Substitutions in a nanobody directed at an MGMT family protein

The target is an MGMT family protein from Actinomycetota, or possibly one domain of it: MSRSTTLEQILTIVESIPAGRVTTYGSIADHVEGASARSVGHTLRTDGHEAPWWRVVNASGRPAPGVEQAARRHFSAEHTPLVEHGDGTYSVDLGAAMWQVSEGGGVDLGNRERIAATP

The starting nanobody, numbered sequentially along its chain, is: QVQLQESGGGLVQPGGSLRLSCAASGSLSSSNIMGWYRQTPGNQRELVATILSIGLLVYADSLKGRFTISRENAENTVYLQMNSLKPEDTAIYYCKYSALESRSRFQDYWGQGTQVTVSS

In silico complex, binder last:
Amino acid sequence: MSRSTTLEQILTIVESIPAGRVTTYGSIADHVEGASARSVGHTLRTDGHEAPWWRVVNASGRPAPGVEQAARRHFSAEHTPLVEHGDGTYSVDLGAAMWQVSEGGGVDLGNRERIAATP
Amino acid sequence: QVQLQESGGGLVQPGGSLRLSCAASGSLSSSNIMGWYRQTPGNQRELVATILSIGLLVYADSLKGRFTISRENAENTVYLQMNSLKPEDTAIYYCKYSALESRSRFQDYWGQGTQVTVSS
């Protein structure tokens, strides 16, 4: 079994984001060696069509340019907290909706469980 | 193409512990999500915990602290350690394996379920 690619790792993280929660391009990049916020965005644009791509936003809580209306439909269906702005735009309320990527709980070193992520 | 073998369920008294196991075999992907869901009659399956092949974890908010998910590197096996069990934890526990099958599309596989009953 070969090592998973950066693309596969990015898509696997995105697939795991719970409905109603979001994370940022940078947060994903921090957990994938060789990835950057820019490359995460590129991956989602080119290969993320069937993934929950709307659950990944920038550091200000905004979806990628050009998909704001599509993302809003998903956020409404998932009850994702939004902040409405006076200019008619919106952002995700990161304080309420940010998903904290957990690096595995309880590491059980010295036996078959020791490589769990949080741990 | 993926088979899941669950074990470790059973009857336990309140306050007790159980450890569930799920071993995956078949055509496995190096990039996968494994974990546990549970279901009571008349309700939808609810997330308990998942662990990604890259080692990241997701827990249901209400269950964090009593349940711990882990995985064994070499065996494609995940474990759910359930401590301080309560009658409300009584459910069928299902193992789930998800892997990227094609460009951005994940394929899900489910185990047959193992009953956990917490009763005095």

All structures and outcomes described here come from prediction, and none has been measured.

Step 1. L57T+F106R alters two binder loops. Leu57 in CDR2 lies against target Gly104 and Thr118, while Phe106 in CDR3 covers target Leu11, Thr12 and Glu15. Computed binding goes down sharply, and the starting design remains the parent. The variant cannot be placed reliably on the target. Both substitutions give up nonpolar surface, a plausible cause, but their effects cannot be separated.

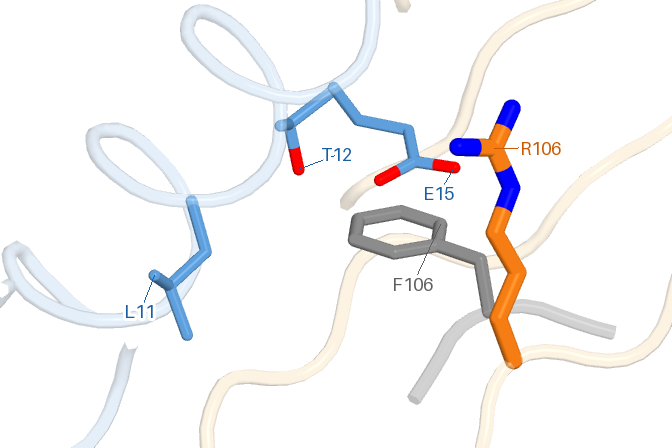
F106R is overlaid on the parent's pose beside target Leu11, Thr12 and Glu15, with the old side chain gray, the new one orange and target residues blue. These views use one predicted model apiece and draw its polar contacts as dashes; the description keeps to bonds found in a majority of the models.

Step 2. F106L exchanges the same ring, over target Leu11, Thr12 and Glu15, for an aliphatic side chain. The variant is predicted to bind more weakly and is dropped. Leu106 reaches only Glu15, and the nanobody moves. Binder Ser31 gains contact with target Glu8, but Ile33 leaves target Glu15, Leu52 leaves target Ser16, and Ser104 loses its hydrogen bond to the target Asp47 backbone. Hydrophobicity alone seems insufficient here: the broad ring probably spans a stretch of helix that leucine cannot.

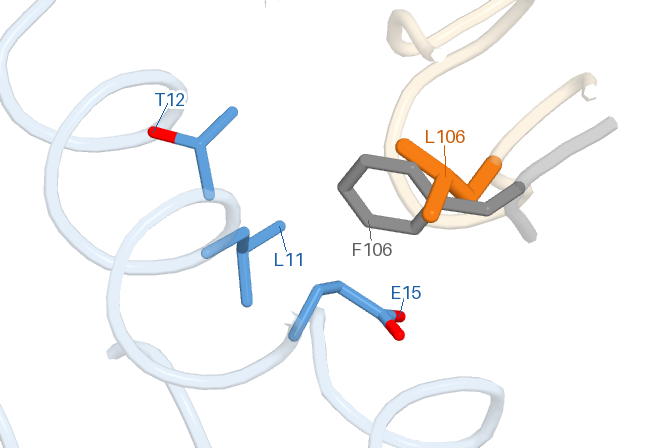
F106L is shown with target Leu11, Thr12 and Glu15.

Step 3. S29P+F106I pairs a change at CDR1 Ser29, which only grazes target Met1, with another replacement of the ring over Leu11, Thr12 and Glu15. Predicted affinity is much lower, so the parent stands. No dependable binding arrangement emerges. Loss of the ring fits the previous step, although proline could also distort CDR1 by restricting its backbone.

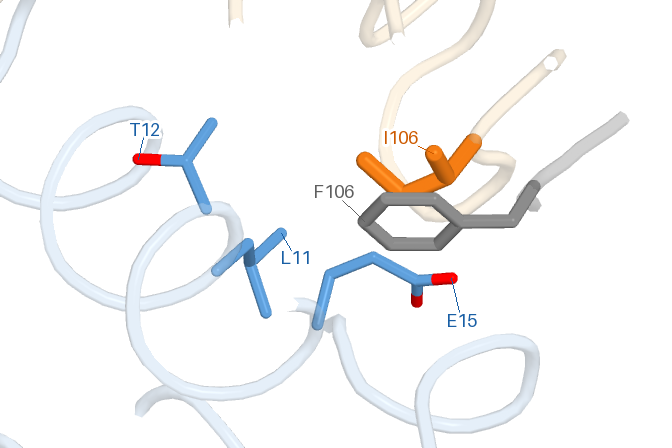
F106I appears beside target Leu11, Thr12 and Glu15.

Step 4. G55N adds a side chain in CDR2, where Gly55 makes only glancing contact with target Glu103 and Gly104. Computed binding goes up substantially, and this variant becomes the parent. The nanobody settles into a new position in which the backbone of Asn55 forms a hydrogen bond with that of target Gly104. Because the bond joins main-chain atoms, the side chain presumably helps indirectly. Asparagine tolerates many of the turn conformations open to glycine while being less flexible, so it may hold CDR2 in a shape suited to the target loop.

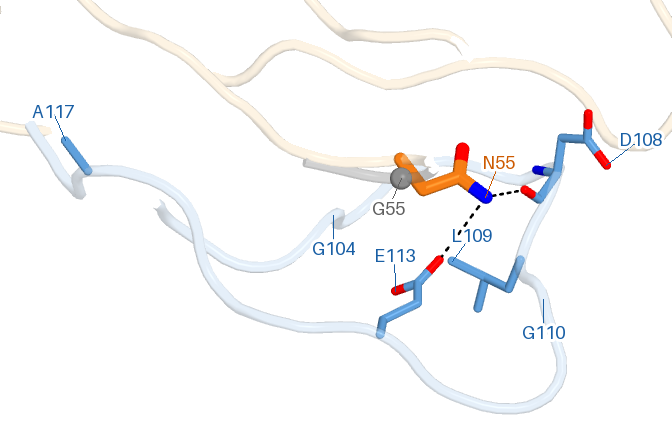
G55N is shown with target Gly104 and surrounding residues, including Asp108, Leu109 and Glu113.

Step 5. L52N+R103Y replaces CDR2 Leu52, which rests against target Thr12, Ile13 and Ser16, and CDR3 Arg103, which has no persistent target contact in the current parent. The pair is predicted to stabilize the complex, and both substitutions are carried forward. Asn52 stays against Thr12 and makes a hydrogen bond to Ser16, while Tyr103 finds no lasting partner. Elsewhere, binder Val58 gains contact with target Pro18 and Ile33 loses target Thr12. An amide is a reasonable match for this hydroxyl-bearing patch, but the gain cannot be assigned to either substitution alone.

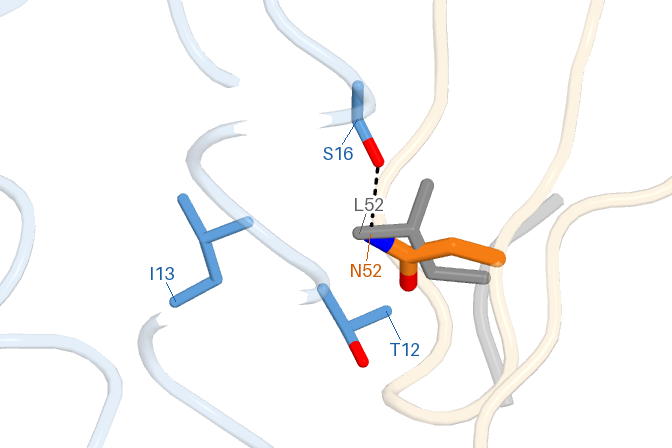
L52N is shown against target Thr12, Ile13 and Ser16.

Step 6. S53Y+F106A enlarges CDR2 Ser53, at the fringe of target Thr12, and trims Phe106, over Leu11, Thr12 and Glu15, to a methyl group. The result is a far poorer predicted binder and is discarded. The model finds no convincing placement for it. Removing the ring probably leaves the helix face uncovered, and tyrosine may add crowding at position 53.

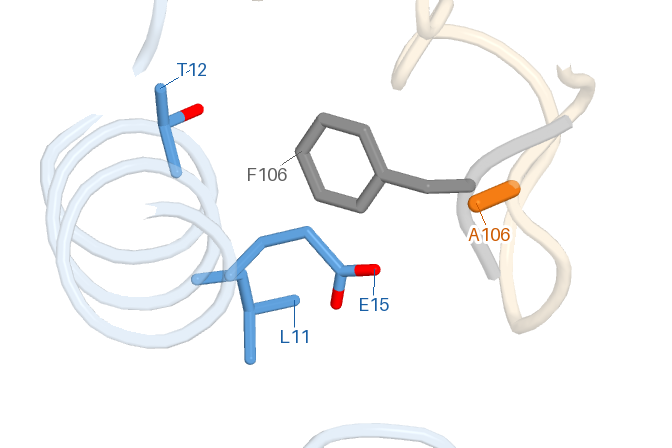
F106A is overlaid on the parent's pose near target Leu11, Thr12 and Glu15.

Step 7. L56Y+L57W makes two CDR2 leucines aromatic. Leu56 sits among target Ile13, His31, Val101 and Glu103. Leu57 now runs along target Ser102, Glu103 and Gly104, with a backbone-to-backbone hydrogen bond to Ser102. The variant is predicted to bind much more weakly, and both leucines stay. Tyr56 keeps the old neighbors, adds Ser102 and forms a hydrogen bond to the His31 backbone. Trp57, however, lies against Gly104, Gly105 and Ala117 in a repositioned complex, without the bond to Ser102. The added bulk may pull CDR2 out of register with the target loop, though neither ring is tested alone.

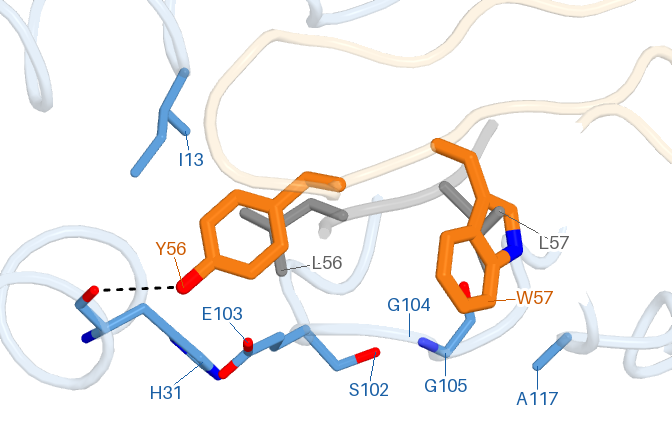
L56Y+L57W is shown with target Ile13, His31, Ser102 through Gly105, and Ala117.

Step 8. N52L+L57T restores leucine where Asn52 touches target Thr12 and bonds to Ser16, and shortens Leu57 along target Ser102 through Gly104. Predicted affinity falls steeply, leaving the parent unchanged. The nanobody is displaced: Leu52 meets Thr12 and Ile13 with no bond to Ser16, and Thr57 has no consistent contact, although binder Ile33 regains target Thr12. The loss of hydrogen bonds at both positions is a likely explanation, with the share of each unknown.

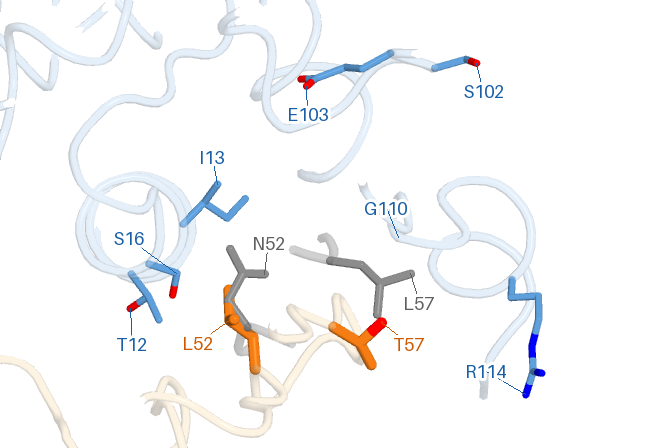
N52L+L57T is shown with target residues including Thr12, Ile13, Ser16, Ser102 and Glu103.

Step 9. I33L moves the branch point of a CDR1 side chain that lies against target Glu15 and Ser16. Computed binding drops a long way, and isoleucine is retained. Leu33 touches the same residues, but the nanobody reorients and binder Leu56 loses target His31. The local contacts do not explain so large an effect. The more rigid, beta-branched isoleucine may help set the angle of approach.

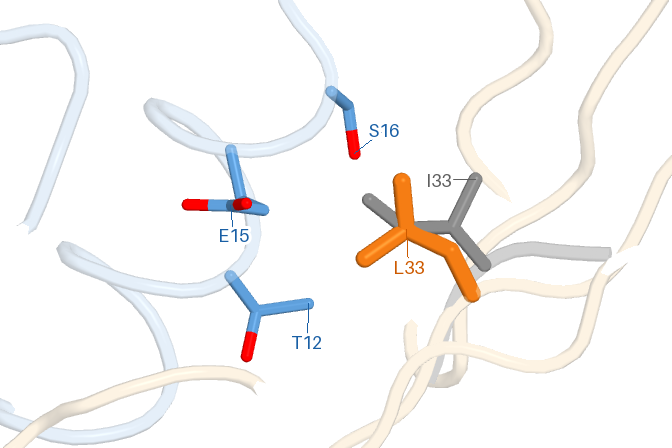
I33L is shown beside target Thr12, Glu15 and Ser16.

Step 10. L100V shortens the CDR3 residue that leans against target Glu8. This is predicted to destabilize the complex severely, so Leu100 remains. The variant has no well-defined position on the target. Valine may fail to reach the aliphatic part of Glu8, or its branching near the backbone may reshape CDR3.

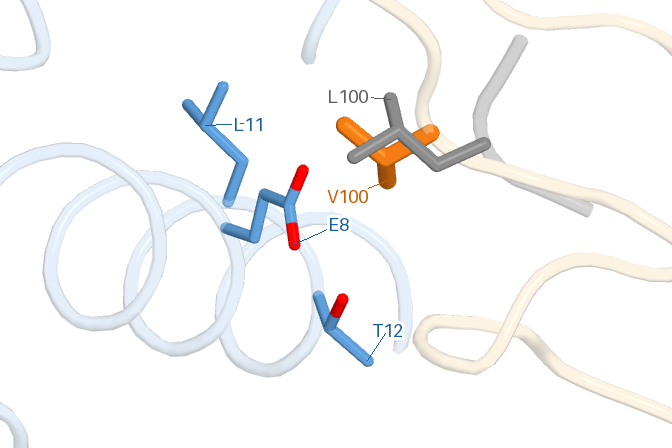
L100V appears with target Glu8, Leu11 and Thr12.

Step 11. S31N puts an amide in CDR1, where Ser31 only skims target Ser4, Glu8 and Thr12. The variant is a poorer predicted binder and is set aside. Asn31 forms hydrogen bonds to Ser4 and Glu8 and rests against the latter, while the nanobody changes position. These contacts alone do not account for the decline. Exposed polar groups already bond with water, so the new bonds may be worth too little to offset the movement.

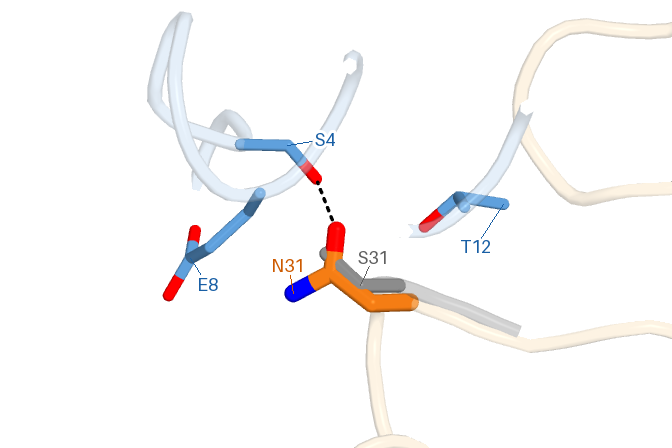
S31N is shown with target Ser4, Glu8 and Thr12.

Step 12. V58S makes a CDR2 side chain smaller and polar where Val58 contacts target Pro18 and Trp99. Predicted affinity is higher, and the variant becomes the parent. Ser58 remains against Trp99 and now forms a hydrogen bond to it, while binder framework residue Leu47 takes up contact with target Pro18. The small hydroxyl side chain appears to supply a polar partner and allow a closer fit, without leaving the proline uncovered.

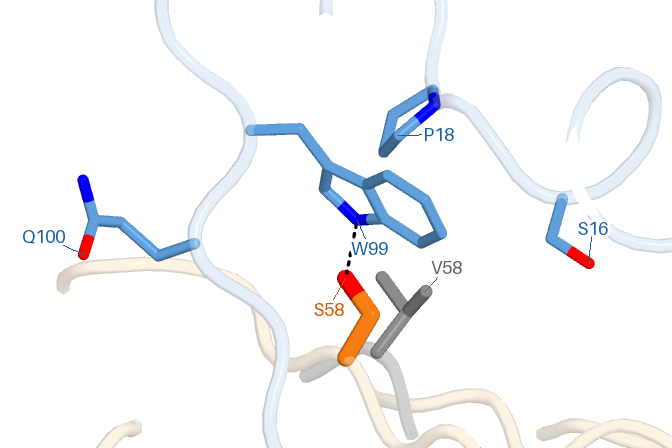
V58S is shown among target Ser16, Pro18, Trp99 and Gln100.

Step 13. N52Q adds a methylene group to the binder amide that touches target Thr12 and bonds to Ser16. The variant is predicted to bind far more weakly, and Asn52 is kept. Gln52 preserves both interactions and also reaches Ile13, but the complex rearranges. Binder Leu47 leaves target Pro18, and Ser58 loses its hydrogen bond to target Trp99. The longer side chain probably satisfies Ser16 only by moving the rest of the binding surface.

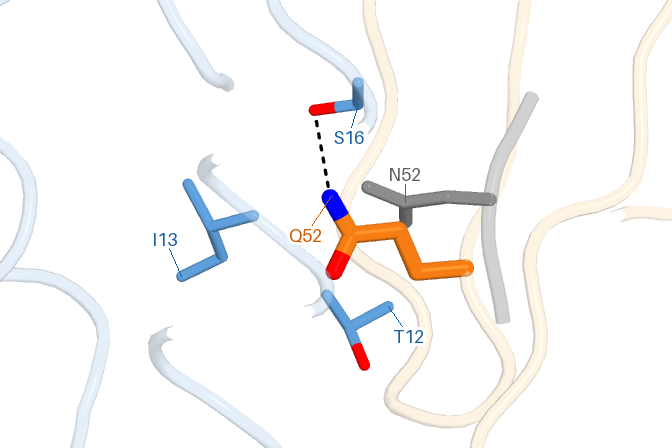
N52Q is shown against target Thr12, Ile13 and Ser16.

Step 14. S53I places a branched hydrophobic group where binder Ser53 just brushes target Thr12. Computed binding goes down by a wide margin, and the parent is retained. Ile53 does lie against Thr12, and in the altered orientation binder Ser31, Ile33 and Leu57 gain contacts with target Ser4, Thr12 and Ser102, respectively. However, binder Asn52 loses Thr12, Ile54 loses target Gln9, and Ser58 no longer rests against target Trp99. Extra bulk here seems to act as a wedge, which would also fit the tyrosine variant of step 6.

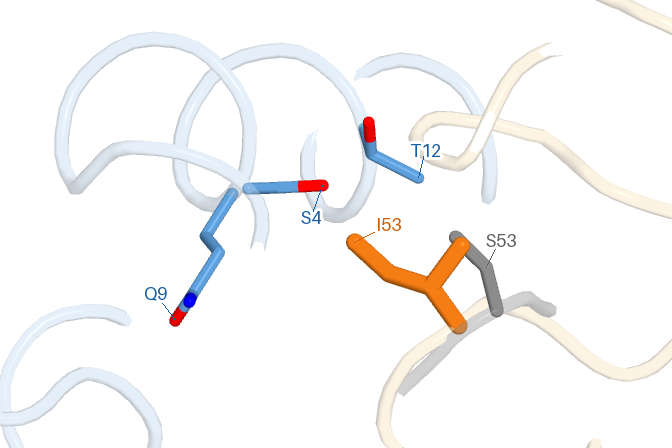
S53I appears with target Ser4, Gln9 and Thr12.

Step 15. S58L introduces a larger, nonpolar side chain where binder Ser58 touches and bonds to target Trp99. A much poorer predicted binder results, and serine stays. Leu58 contacts target Pro18 and Trp99 but makes no hydrogen bond, and the nanobody moves so that Leu47 loses Pro18. As with valine, covering this patch with hydrocarbon seems less useful than a compact polar contact.

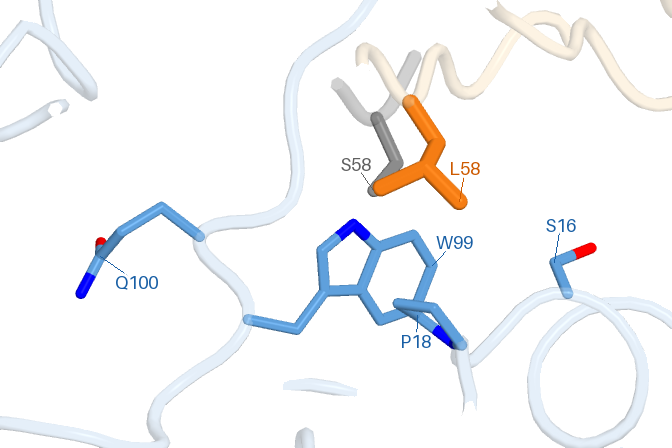
S58L is shown among target Ser16, Pro18, Trp99 and Gln100.

Step 16. S58D replaces the same hydroxyl, bonded to target Trp99, with a carboxylate. The substitution is predicted to destabilize the complex strongly and is not adopted. No trustworthy arrangement of the two chains is obtained. Polarity alone is apparently not enough, perhaps because a charge is costly to strip of water beside Pro18 and Trp99.

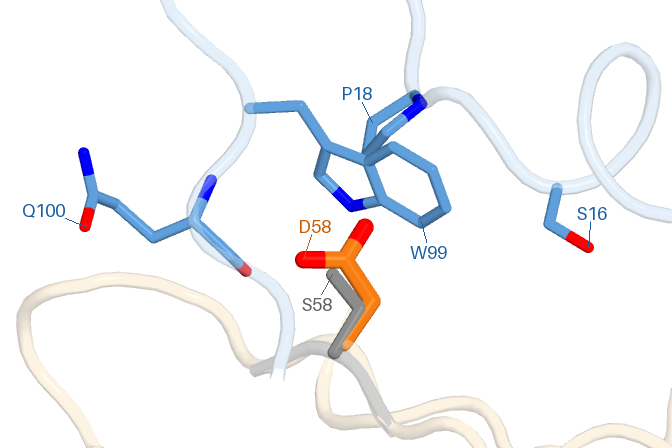
S58D is overlaid on the parent's pose near target Ser16, Pro18, Trp99 and Gln100.

The best design is the one from step 12, carrying L52N+G55N+V58S+R103Y. It is predicted to bind much more tightly than the starting nanobody, with a confidently modelled interface. Its sequence is: QVQLQESGGGLVQPGGSLRLSCAASGSLSSSNIMGWYRQTPGNQRELVATINSINLLSYADSLKGRFTISRENAENTVYLQMNSLKPEDTAIYYCKYSALESYSRFQDYWGQGTQVTVSS

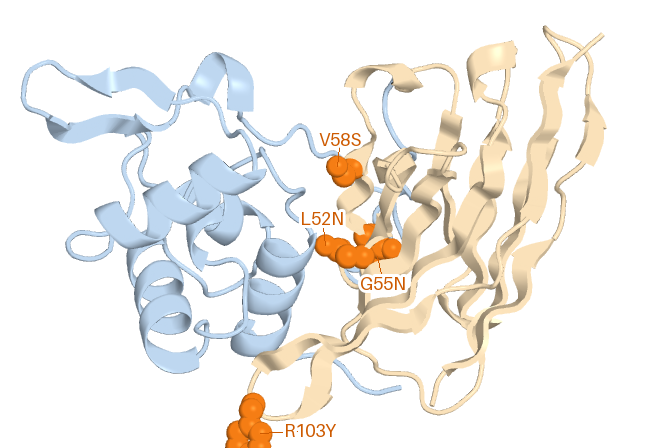
The whole final complex is shown with the target pale blue, the binder pale orange and the side chains that differ from the start as orange spheres.

For this target, the predictions favor a binder that covers the helix from Glu8 to Ser16 with closely fitted side chains. These are aromatic Phe106 over target Leu11, Thr12 and Glu15, Leu100 against Glu8, and beta-branched Ile33 against Glu15 and Ser16. Binder Ile54 and Leu56 add nonpolar cover around target Ile13. Along the target loop, the preferred arrangement has Asn55 and Leu57 pairing their backbones with Gly104 and Ser102.

Short, neutral polar groups are favored at two sites, with Asn52 bonding to target Ser16 and Ser58 to target Trp99. Binder Leu47 against target Pro18, Arg105 against Glu50 and a salt bridge from Asp61 to Arg21 complete the modelled interface, though none of these is varied. Tyr103 has no demonstrated role of its own.

The predictions argue against removing the ring at binder position 106, shortening Leu100, changing the branching of Ile33, lengthening Ser31 or Asn52, adding bulk at 53, making 56 and 57 aromatic together, and placing a hydrophobic or acidic group at 58. A new local contact tends to raise predicted affinity only when the rest of the interface stays well seated.